# Refining a minibinder against a DUF309 protein

The surface covered by the binder was a helical face of a DUF309 domain-containing protein from a Planctomycetota bacterium, together with a neighbouring helix and a loop near the start of the chain. It mixed exposed hydrophobic side chains with charged ones. All structures and outcomes here were computed, and none has been tested experimentally.

Target sequence: MKPAAFSAPPTWWNDVRTGAACYDAGHYWDAHEHWERAWKAHLDLHRHYLKGMIQLTAVCHHLARGKPRAARALLDRGPLHLTDNHPLSWPFDTAHLLAVAAVLARSIDRGGHPRPPKLGLVRMMEAWALDHLMATGAAAPCDHTSATATGKPSPP

Starting binder, 87 residues: MVARLARQLRRFLRRAFRRASGSDEPDPAFERLLERLLARFRRHVAAGEDPRAVARRAARVGIQIIQIRFPDGELDDYEEFFREIER

Computed backbone of the complex, before any changes:
């Protein structure tokens, strides 16, 4: 393991992390752009989870603009990308996200104008790092990307 | 040896946090995360894993947690930590 790996984290991990910080700050378009960049660069199972996250930012962007019907349309498809919860390889709690998406959909169906939910995505990543990167015993997947903070947990 | 590695980990990660944040002020949220990380380090060693390997893993995880908050922070000092724990 090399110091440069931690000072130049892989593009995937940096974009996932920065997108989470953007989302938590209410900057949903910025989160969308970071996660779309990660999604385009990524070629494995995590790609569909990123698509789900991207669509949740679009939902939240519309909710922040007072457009619940546009958000509602995206809620039919976006959460489906999160349903195959892949346990230790993904830093966000997909079951919680699905529950929140269901609440949003019910509110809109009843004529409500819900606000974008507070999700605490940075805290989810911290909890995931504590619980799952310590548990796997493996070097982070980012070691195979040469850039190489733990960017993508891909435990079997 | 476990107590020594835990002290070395704590010292290293506090220093890394100060460098990344640019602040010498204690951060209670970070201190709580650090204590949770050290508890996991001890648990893995108690379960029979090699203490130095677990210390390296814990240092990497700690740096990743710091980078979640401070993505542009400077973290160049960890090679010295890795050398120190080999003794």
């Amino acid at each position: 393991m090399k110091p440069a790996a931690f000072s130049a984290p892989p593009t995937w991990w940096n974009d996932v992390r920065t997108g989470a910080a953007c989302y938590d700050a209410g900057h949903y378009w910025d989160a969308h752009e970071h996660w779309e960049r990660a999604w385009k660069a990524h070629l494995d199972l995590h790609r569909h989870y990123l698509k789900g996250m991207i669509q949740l930012t679009a939902v939240c962007h519309h909710l922040a603009r007072g457009k619940p019907r546009a958000a509602r349309a995206l809620l039919d498809r976006g959460p489906l990308h999160l349903t195959d919860n892949h346990p230790l390889s993904w830093p966000f709690d997909t079951a919680h996200l699905l529950a929140v998406a269901a609440v949003l959909a019910r509110s809109i169906d009843r004529g409500g104008h819900p606000r974008p939910p507070k999700l605490g995505l940075v805290r989810m990543m911290e909890a995931w790092a504590l619980d799952h990167l310590m548990a796997t015993g493996a070097a982070a997947p980012c070691d195979h990307t040469s850039a190489t903070a733990t960017g993508k947990p891909s435990p079997p | 040896m476990v107590a020594r590695l835990a002290r070395q980990l704590r010292r290293f990660l506090r220093r890394a946090f100060r460098r990344a944040s640019g602040s010498d002020e204690p951060d209670p949220a970070f201190e709580r995360l650090l204590e949770r990380l050290l508890a996991r380090f001890r648990r893995h060693v108690a379960a029979g894993e090699d203490p130095r390997a677990v210390a390296r893993r814990a240092a990497r995880v700690g740096i990743q947690i710091i980078q979640i908050r401070f993505p542009d922070g400077e973290l160049d000092d960890y090679e010295e930590f890795f050398r120190e724990i080999e003794r």

The binder's helix 2 lay against the target's Leu130, Asp131 and Met134. Its helix 3 stretched from the target's Met134 to Glu126 and Arg17, and the following loop reached the target's Phe6. Each step changed the binder only and was compared with the running best, initially this starting design.

## The helical face and its rim

In step 1, I68V/R69K/L75V/E79R produced much looser predicted binding than the running best. The binder's Ile68 had nestled against the target's Arg17, Val122, Met125 and Glu126, and Arg69 had formed a salt bridge with that glutamate. Leu75 had only grazed the target, and Glu79 had no lasting contact. The variant could not be placed reliably. Valine and lysine both have less reach than the residues they replaced, which may have mattered.

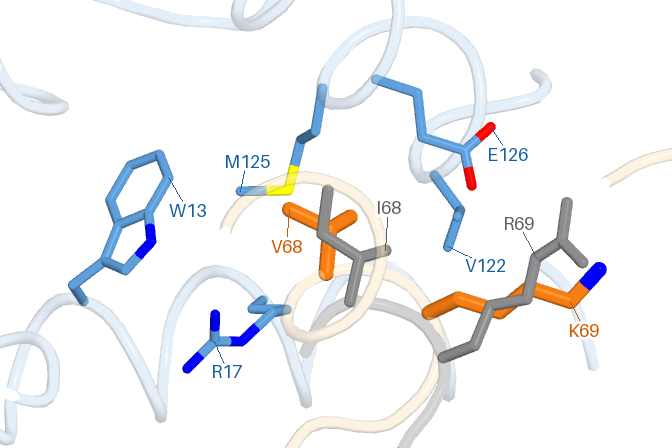
I68V and R69K near the target's Arg17, Met125 and Glu126, with old side chains gray, new ones orange and target residues blue. Throughout, dashed lines are the polar contacts of just the one model drawn; some don't hold up in repeat predictions, and the text doesn't count them.

Step 2, L37I/R57Y/A58I/Y78F, was a large predicted loss for binding and left no dependable pose. The binder's Leu37, Arg57 and Ala58 had surrounded the target's Met134, with Arg57 hydrogen-bonding to its backbone, while Tyr78 had rested on the target's Phe6. Crowding the methionine and removing the arginine were both plausible causes.

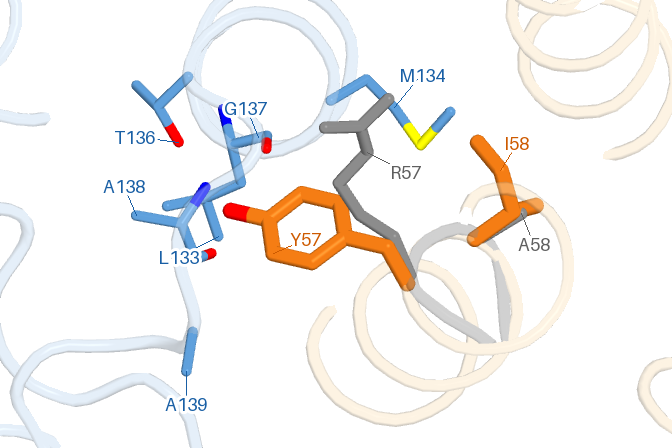
R57Y and A58I, laid onto the earlier pose, near the target's Leu133, Met134 and Gly137.

For step 3, H44L/R60A/Q64Y/Y78T, the predicted effect on binding was essentially nil, and the changes were not kept. The binder's Leu44 and Ala60 preserved contact with the target's Met134 and Phe6, respectively. Where Gln64 had hardly met the target, tyrosine lay against its Trp128, Ala129 and Leu133. However, the pose shifted, the binder's Thr78 missed the target's Phe6, and Arg40 left the target's Met134, so gains and losses may have cancelled.

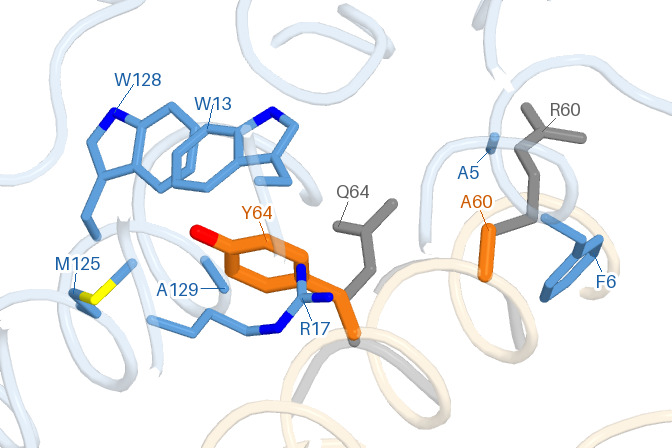
Q64Y and R60A with the target's Phe6, Trp128 and Ala129.

Step 4, R40M/Q64Y, amounted to a predicted setback, with no trustworthy pose. The binder's Arg40 had made a salt bridge with the target's Asp131 and a hydrogen bond to the backbone of its Leu130. Methionine can supply neither. Since Tyr64 had been tolerated in step 3, suspicion fell on losing the arginine, although the accompanying changes differed.

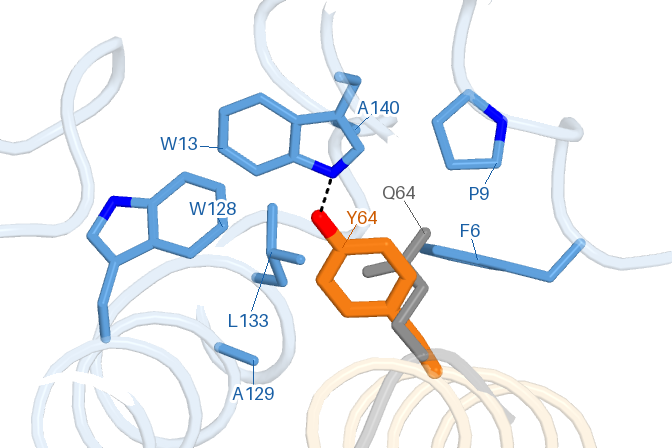
Q64Y near the target's Trp128, Ala129 and Leu133.

## Helix 3 and the loop after it

With I66V/D72E in step 5, predicted binding came out about equal to the running best, which stayed in place. Neither isoleucine nor valine at binder position 66 held a contact, and the longer Glu72 merely brushed the target's Thr18. Conservative changes at the margin apparently offered little.

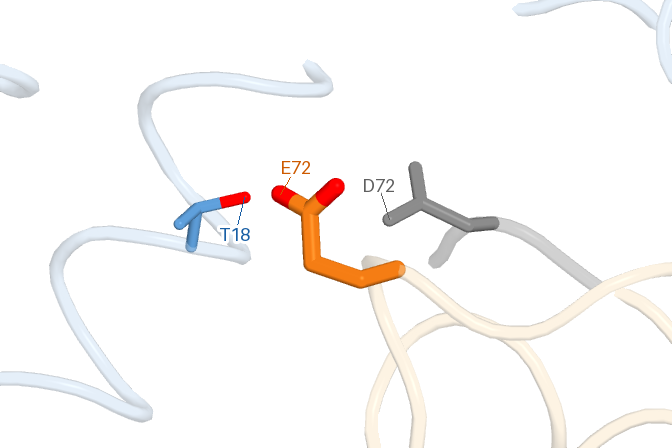
D72E beside the target's Thr18.

In step 6, Q64E/D72E produced much tighter predicted binding and became the running best. Unlike the loosely placed glutamine, the binder's Glu64 hydrogen-bonded to the target's Trp13 and formed a salt bridge with its Arg17. A carboxylate suits that pair, since it can accept a hydrogen bond from the indole and balance the arginine's charge. Glu72 again only brushed the target's Thr18, so the contacts pointed toward Glu64, though it was never tested alone.

The pose also shifted. The binder's Gln67 gained a hydrogen bond to the target's Arg17, and the backbone of Pro71 gained one to the target's Asn14, while Ile63 and Ile65 gave up hydrophobic contacts.

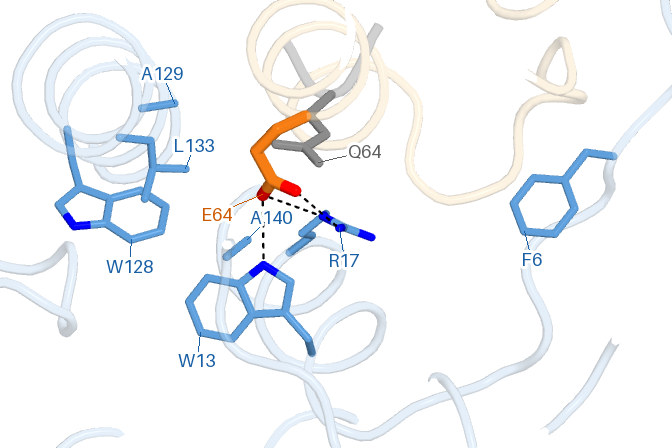
Q64E with the target's Trp13, Arg17 and Leu133.

Step 7, R15Y/L33F/Q67R/P71A, was a heavy loss for predicted binding and gave no reliable pose. The binder's Arg15 and Leu33 had contributed little contact, but Gln67 had hydrogen-bonded to the target's Arg17, and Pro71 had rested on its Arg17 and Thr18. Alanine offers less surface than proline and leaves a loop more flexible, one possible explanation among these changes.

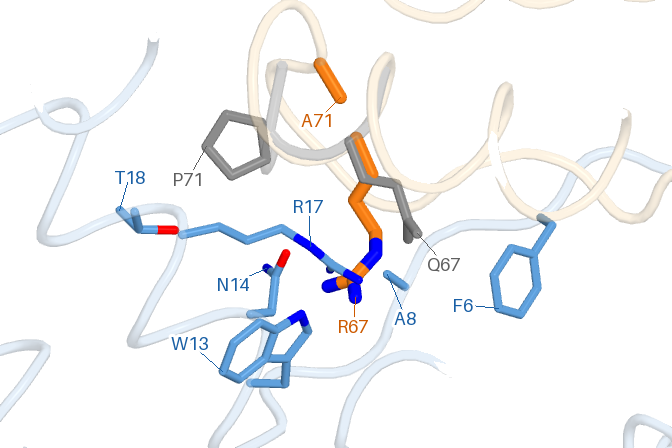
Q67R and P71A, laid onto the earlier pose, near the target's Asn14, Arg17 and Thr18.

The predicted effect of step 8, L37Y/I68V, was strongly unfavorable, and the binder's placement became uncertain. Tyrosine brought a bulky ring to where the binder's Leu37 had fitted against the target's Leu130 and Met134. Valine trimmed the side chain that had lain by the target's Met125. Val68 had now appeared in two large losses, but always with other changes.

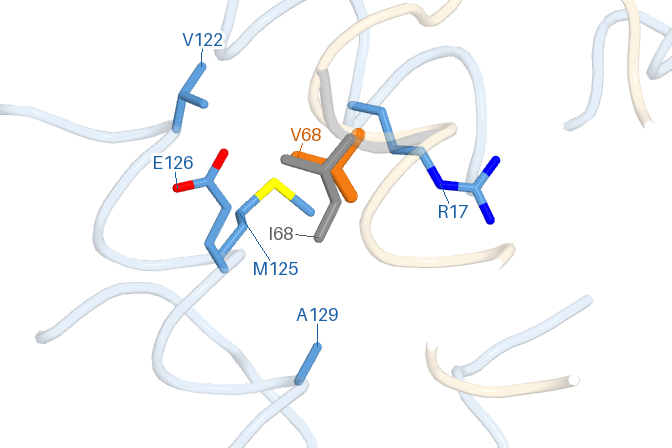
I68V, laid onto the earlier pose, near the target's Arg17, Val122, Met125 and Glu126.

Step 9, L37V/P71Y/L75Y/D76V, was a predicted setback in which the pose shifted. The binder's shorter Val37 lost the target's Met134 and scarcely reached its Leu130. Tyr71 kept the backbone hydrogen bond to the target's Asn14 but traded its Arg17 for Ala21. Tyr75 lost both the packing and the backbone hydrogen bond that leucine had made with the target's Phe6, and position 76 stayed marginal. Several contacts thus thinned together.

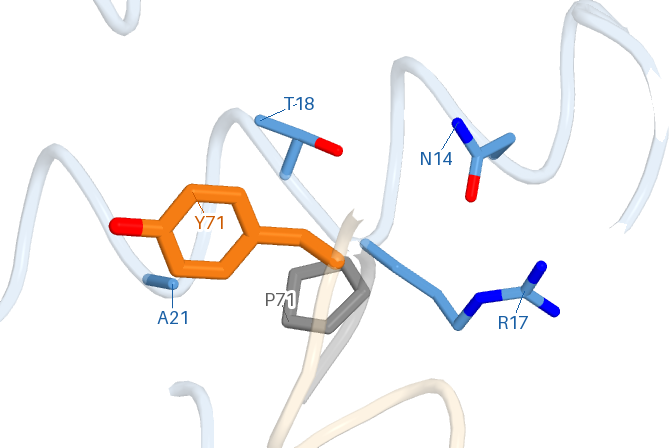
P71Y with the target's Asn14, Arg17, Thr18 and Ala21.

## Away from the contact surface

With M1L/R11D/I66V/F70L in step 10, predicted binding came out stronger, and this became the running best. None of these binder positions held a steady contact before or after. Elsewhere, the binder's Ile65 regained the target's Ala129 and Leu130, while Ile68 lost the target's Val122 and Arg69 packed less against its Glu126. The contacts did not clearly explain the gain, which may have come from how the binder's helices settled.

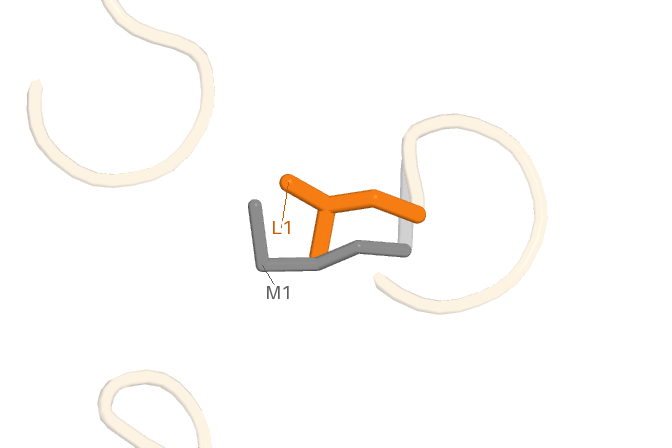
M1L, with no target residue near enough to be drawn.

## Across helices 2 and 3 and out to the loop

In step 11, R36M/I68K produced far looser predicted binding, in a different pose. The binder's Met36 touched the target's Glu126 and Ala127 as well as the Leu130 that arginine had met. Lys68, however, kept none of isoleucine's contacts with the target's Arg17, Met125 and Glu126. A positive charge probably fitted poorly between a methionine and an arginine, even with a glutamate nearby.

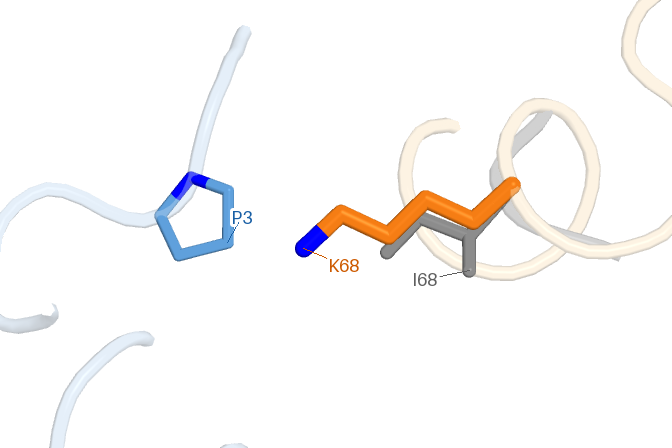
I68K and the target's Pro3, with the old binder laid onto the new pose.

Step 12, A58Y/V61M/E64L/L75F, was a large predicted loss, without a credible pose. It enlarged the binder's Ala58 and Val61, both against the target's Met134, and Leu75, against the target's Phe6. Leucine at binder position 64 also could not repeat glutamate's polar bonds to the target's Trp13 and Arg17. Extra hydrophobic bulk did not appear to compensate.

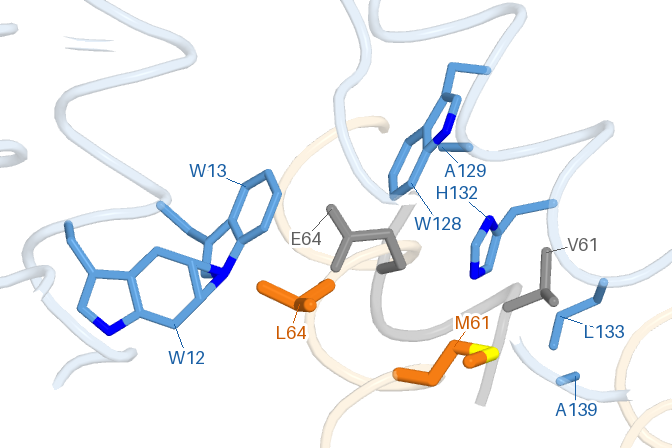
E64L and V61M near the target's Trp13, Ala129 and Leu133.

For step 13, A58P/D77Q, the predicted effect was strongly unfavorable, and the binder adopted another pose. Its Ala58 had touched the target's Met134 and Asp77 had skimmed the target's Ala5, but neither replacement kept a contact. Proline lacks the backbone NH that a helix uses for hydrogen bonding, so it may have distorted helix 3.

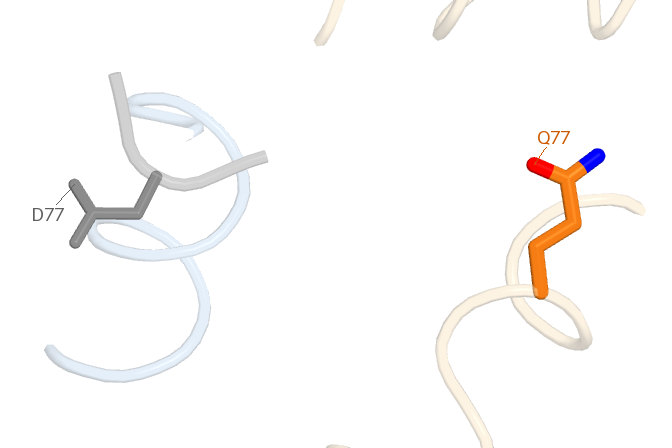
D77Q, with the old binder laid onto the new pose and no target residue near enough to be drawn.

Step 14, R40I/L75Q, was a major predicted setback. The binder's Ile40 still lay against the target's Leu130 and Asp131 and reached its Leu133, but the salt bridge, the backbone hydrogen bond and the Met134 contact were gone. The binder's Gln75 left the target's Phe6, and Ile68 left the target's Arg17. As in step 4, the result suggested that hydrophobic packing could not replace arginine's polar bonds.

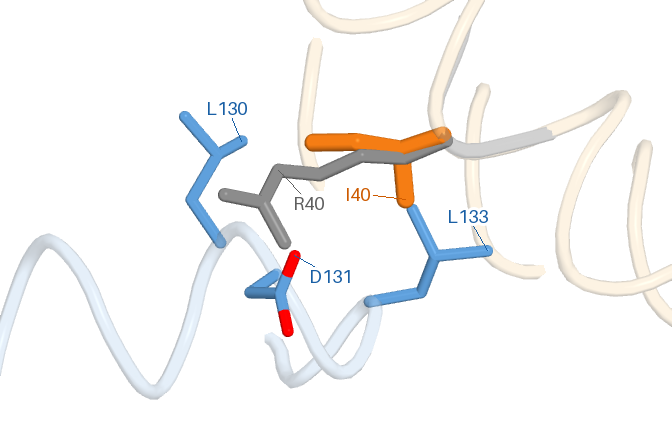
R40I with the target's Leu130, Asp131 and Leu133, the old binder laid onto the new pose.

With E64R/I68L/P71S/E74S in step 15, predicted binding came out far weaker, and no pose was convincing. The binder's Glu64, Ile68 and Pro71 had all met the target's Arg17, whereas Glu74 had been peripheral. Reversing the charge at position 64 probably turned attraction into repulsion, while leucine and serine would have reshaped the surrounding fit.

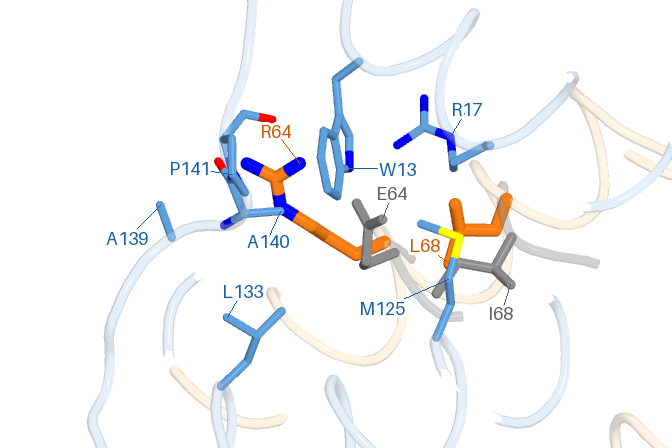
E64R and I68L, laid onto the earlier pose, near the target's Trp13, Arg17 and Met125.

In step 16, Q67R/L70D/L75V/Y78L produced roughly equivalent predicted binding and was not kept. Like glutamine before it, the binder's Arg67 lay against the target's Arg17, despite their like charges. Val75 and Leu78 let go of the target's Phe6, and position 70 remained out of contact. This suggested that Q67R and L75V need not have caused the losses in steps 7 and 1.

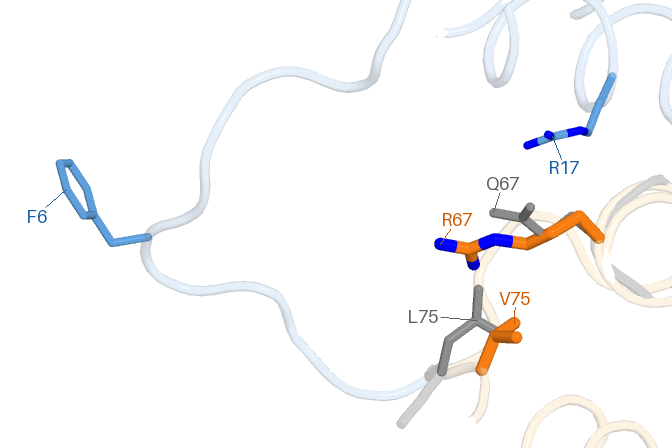
Q67R and L75V with the target's Phe6 and Arg17.

## The assembled interface

The best design overall came from step 10 and carried M1L/R11D/Q64E/I66V/F70L/D72E. Its interface was modelled with confidence, and its predicted binding was far better than the starting design's.

Final binder: LVARLARQLRDFLRRAFRRASGSDEPDPAFERLLERLLARFRRHVAAGEDPRAVARRAARVGIEIVQIRLPEGELDDYEEFFREIER

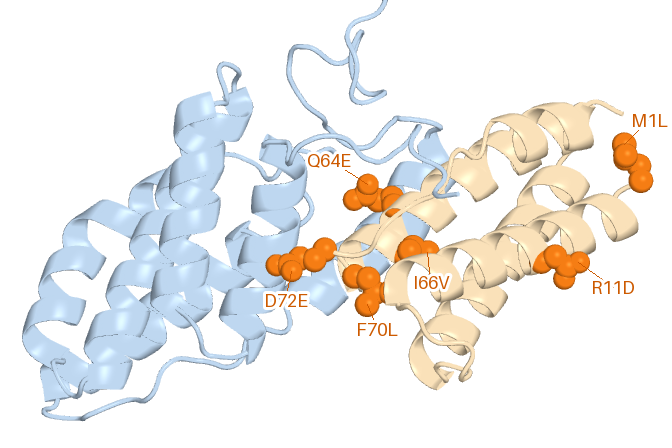
The whole final complex, with the target pale blue, the binder pale orange and side chains that differ from the start as orange spheres.

Because changes always came in groups, the preferences at single positions remained inferences. The predictions favored charge pairing around a closely fitted hydrophobic center. On the binder, that meant glutamate at 64 for the target's Trp13 and Arg17, and arginine at 40 for the target's Asp131 and Leu130 backbone. The binder's Arg57 and Arg69 added bonds to the target's Met134 backbone and Glu126, respectively.

Between these polar anchors, the favored binder kept compact hydrophobic residues: Leu37, Ala58, Val61 and Ile65 over the target's Leu130 and Met134 patch, Ile68 against the target's Met125 and Arg17, and Pro71 beside the target's Thr18. Binder positions 67, 70, 75 and 78 seemed more forgiving.

The predictions favored avoiding bulk or proline at binder position 58, hydrophobic replacements for Arg40, positive charge at 64 or 68, and even modest reshaping of Leu37 or Ile68.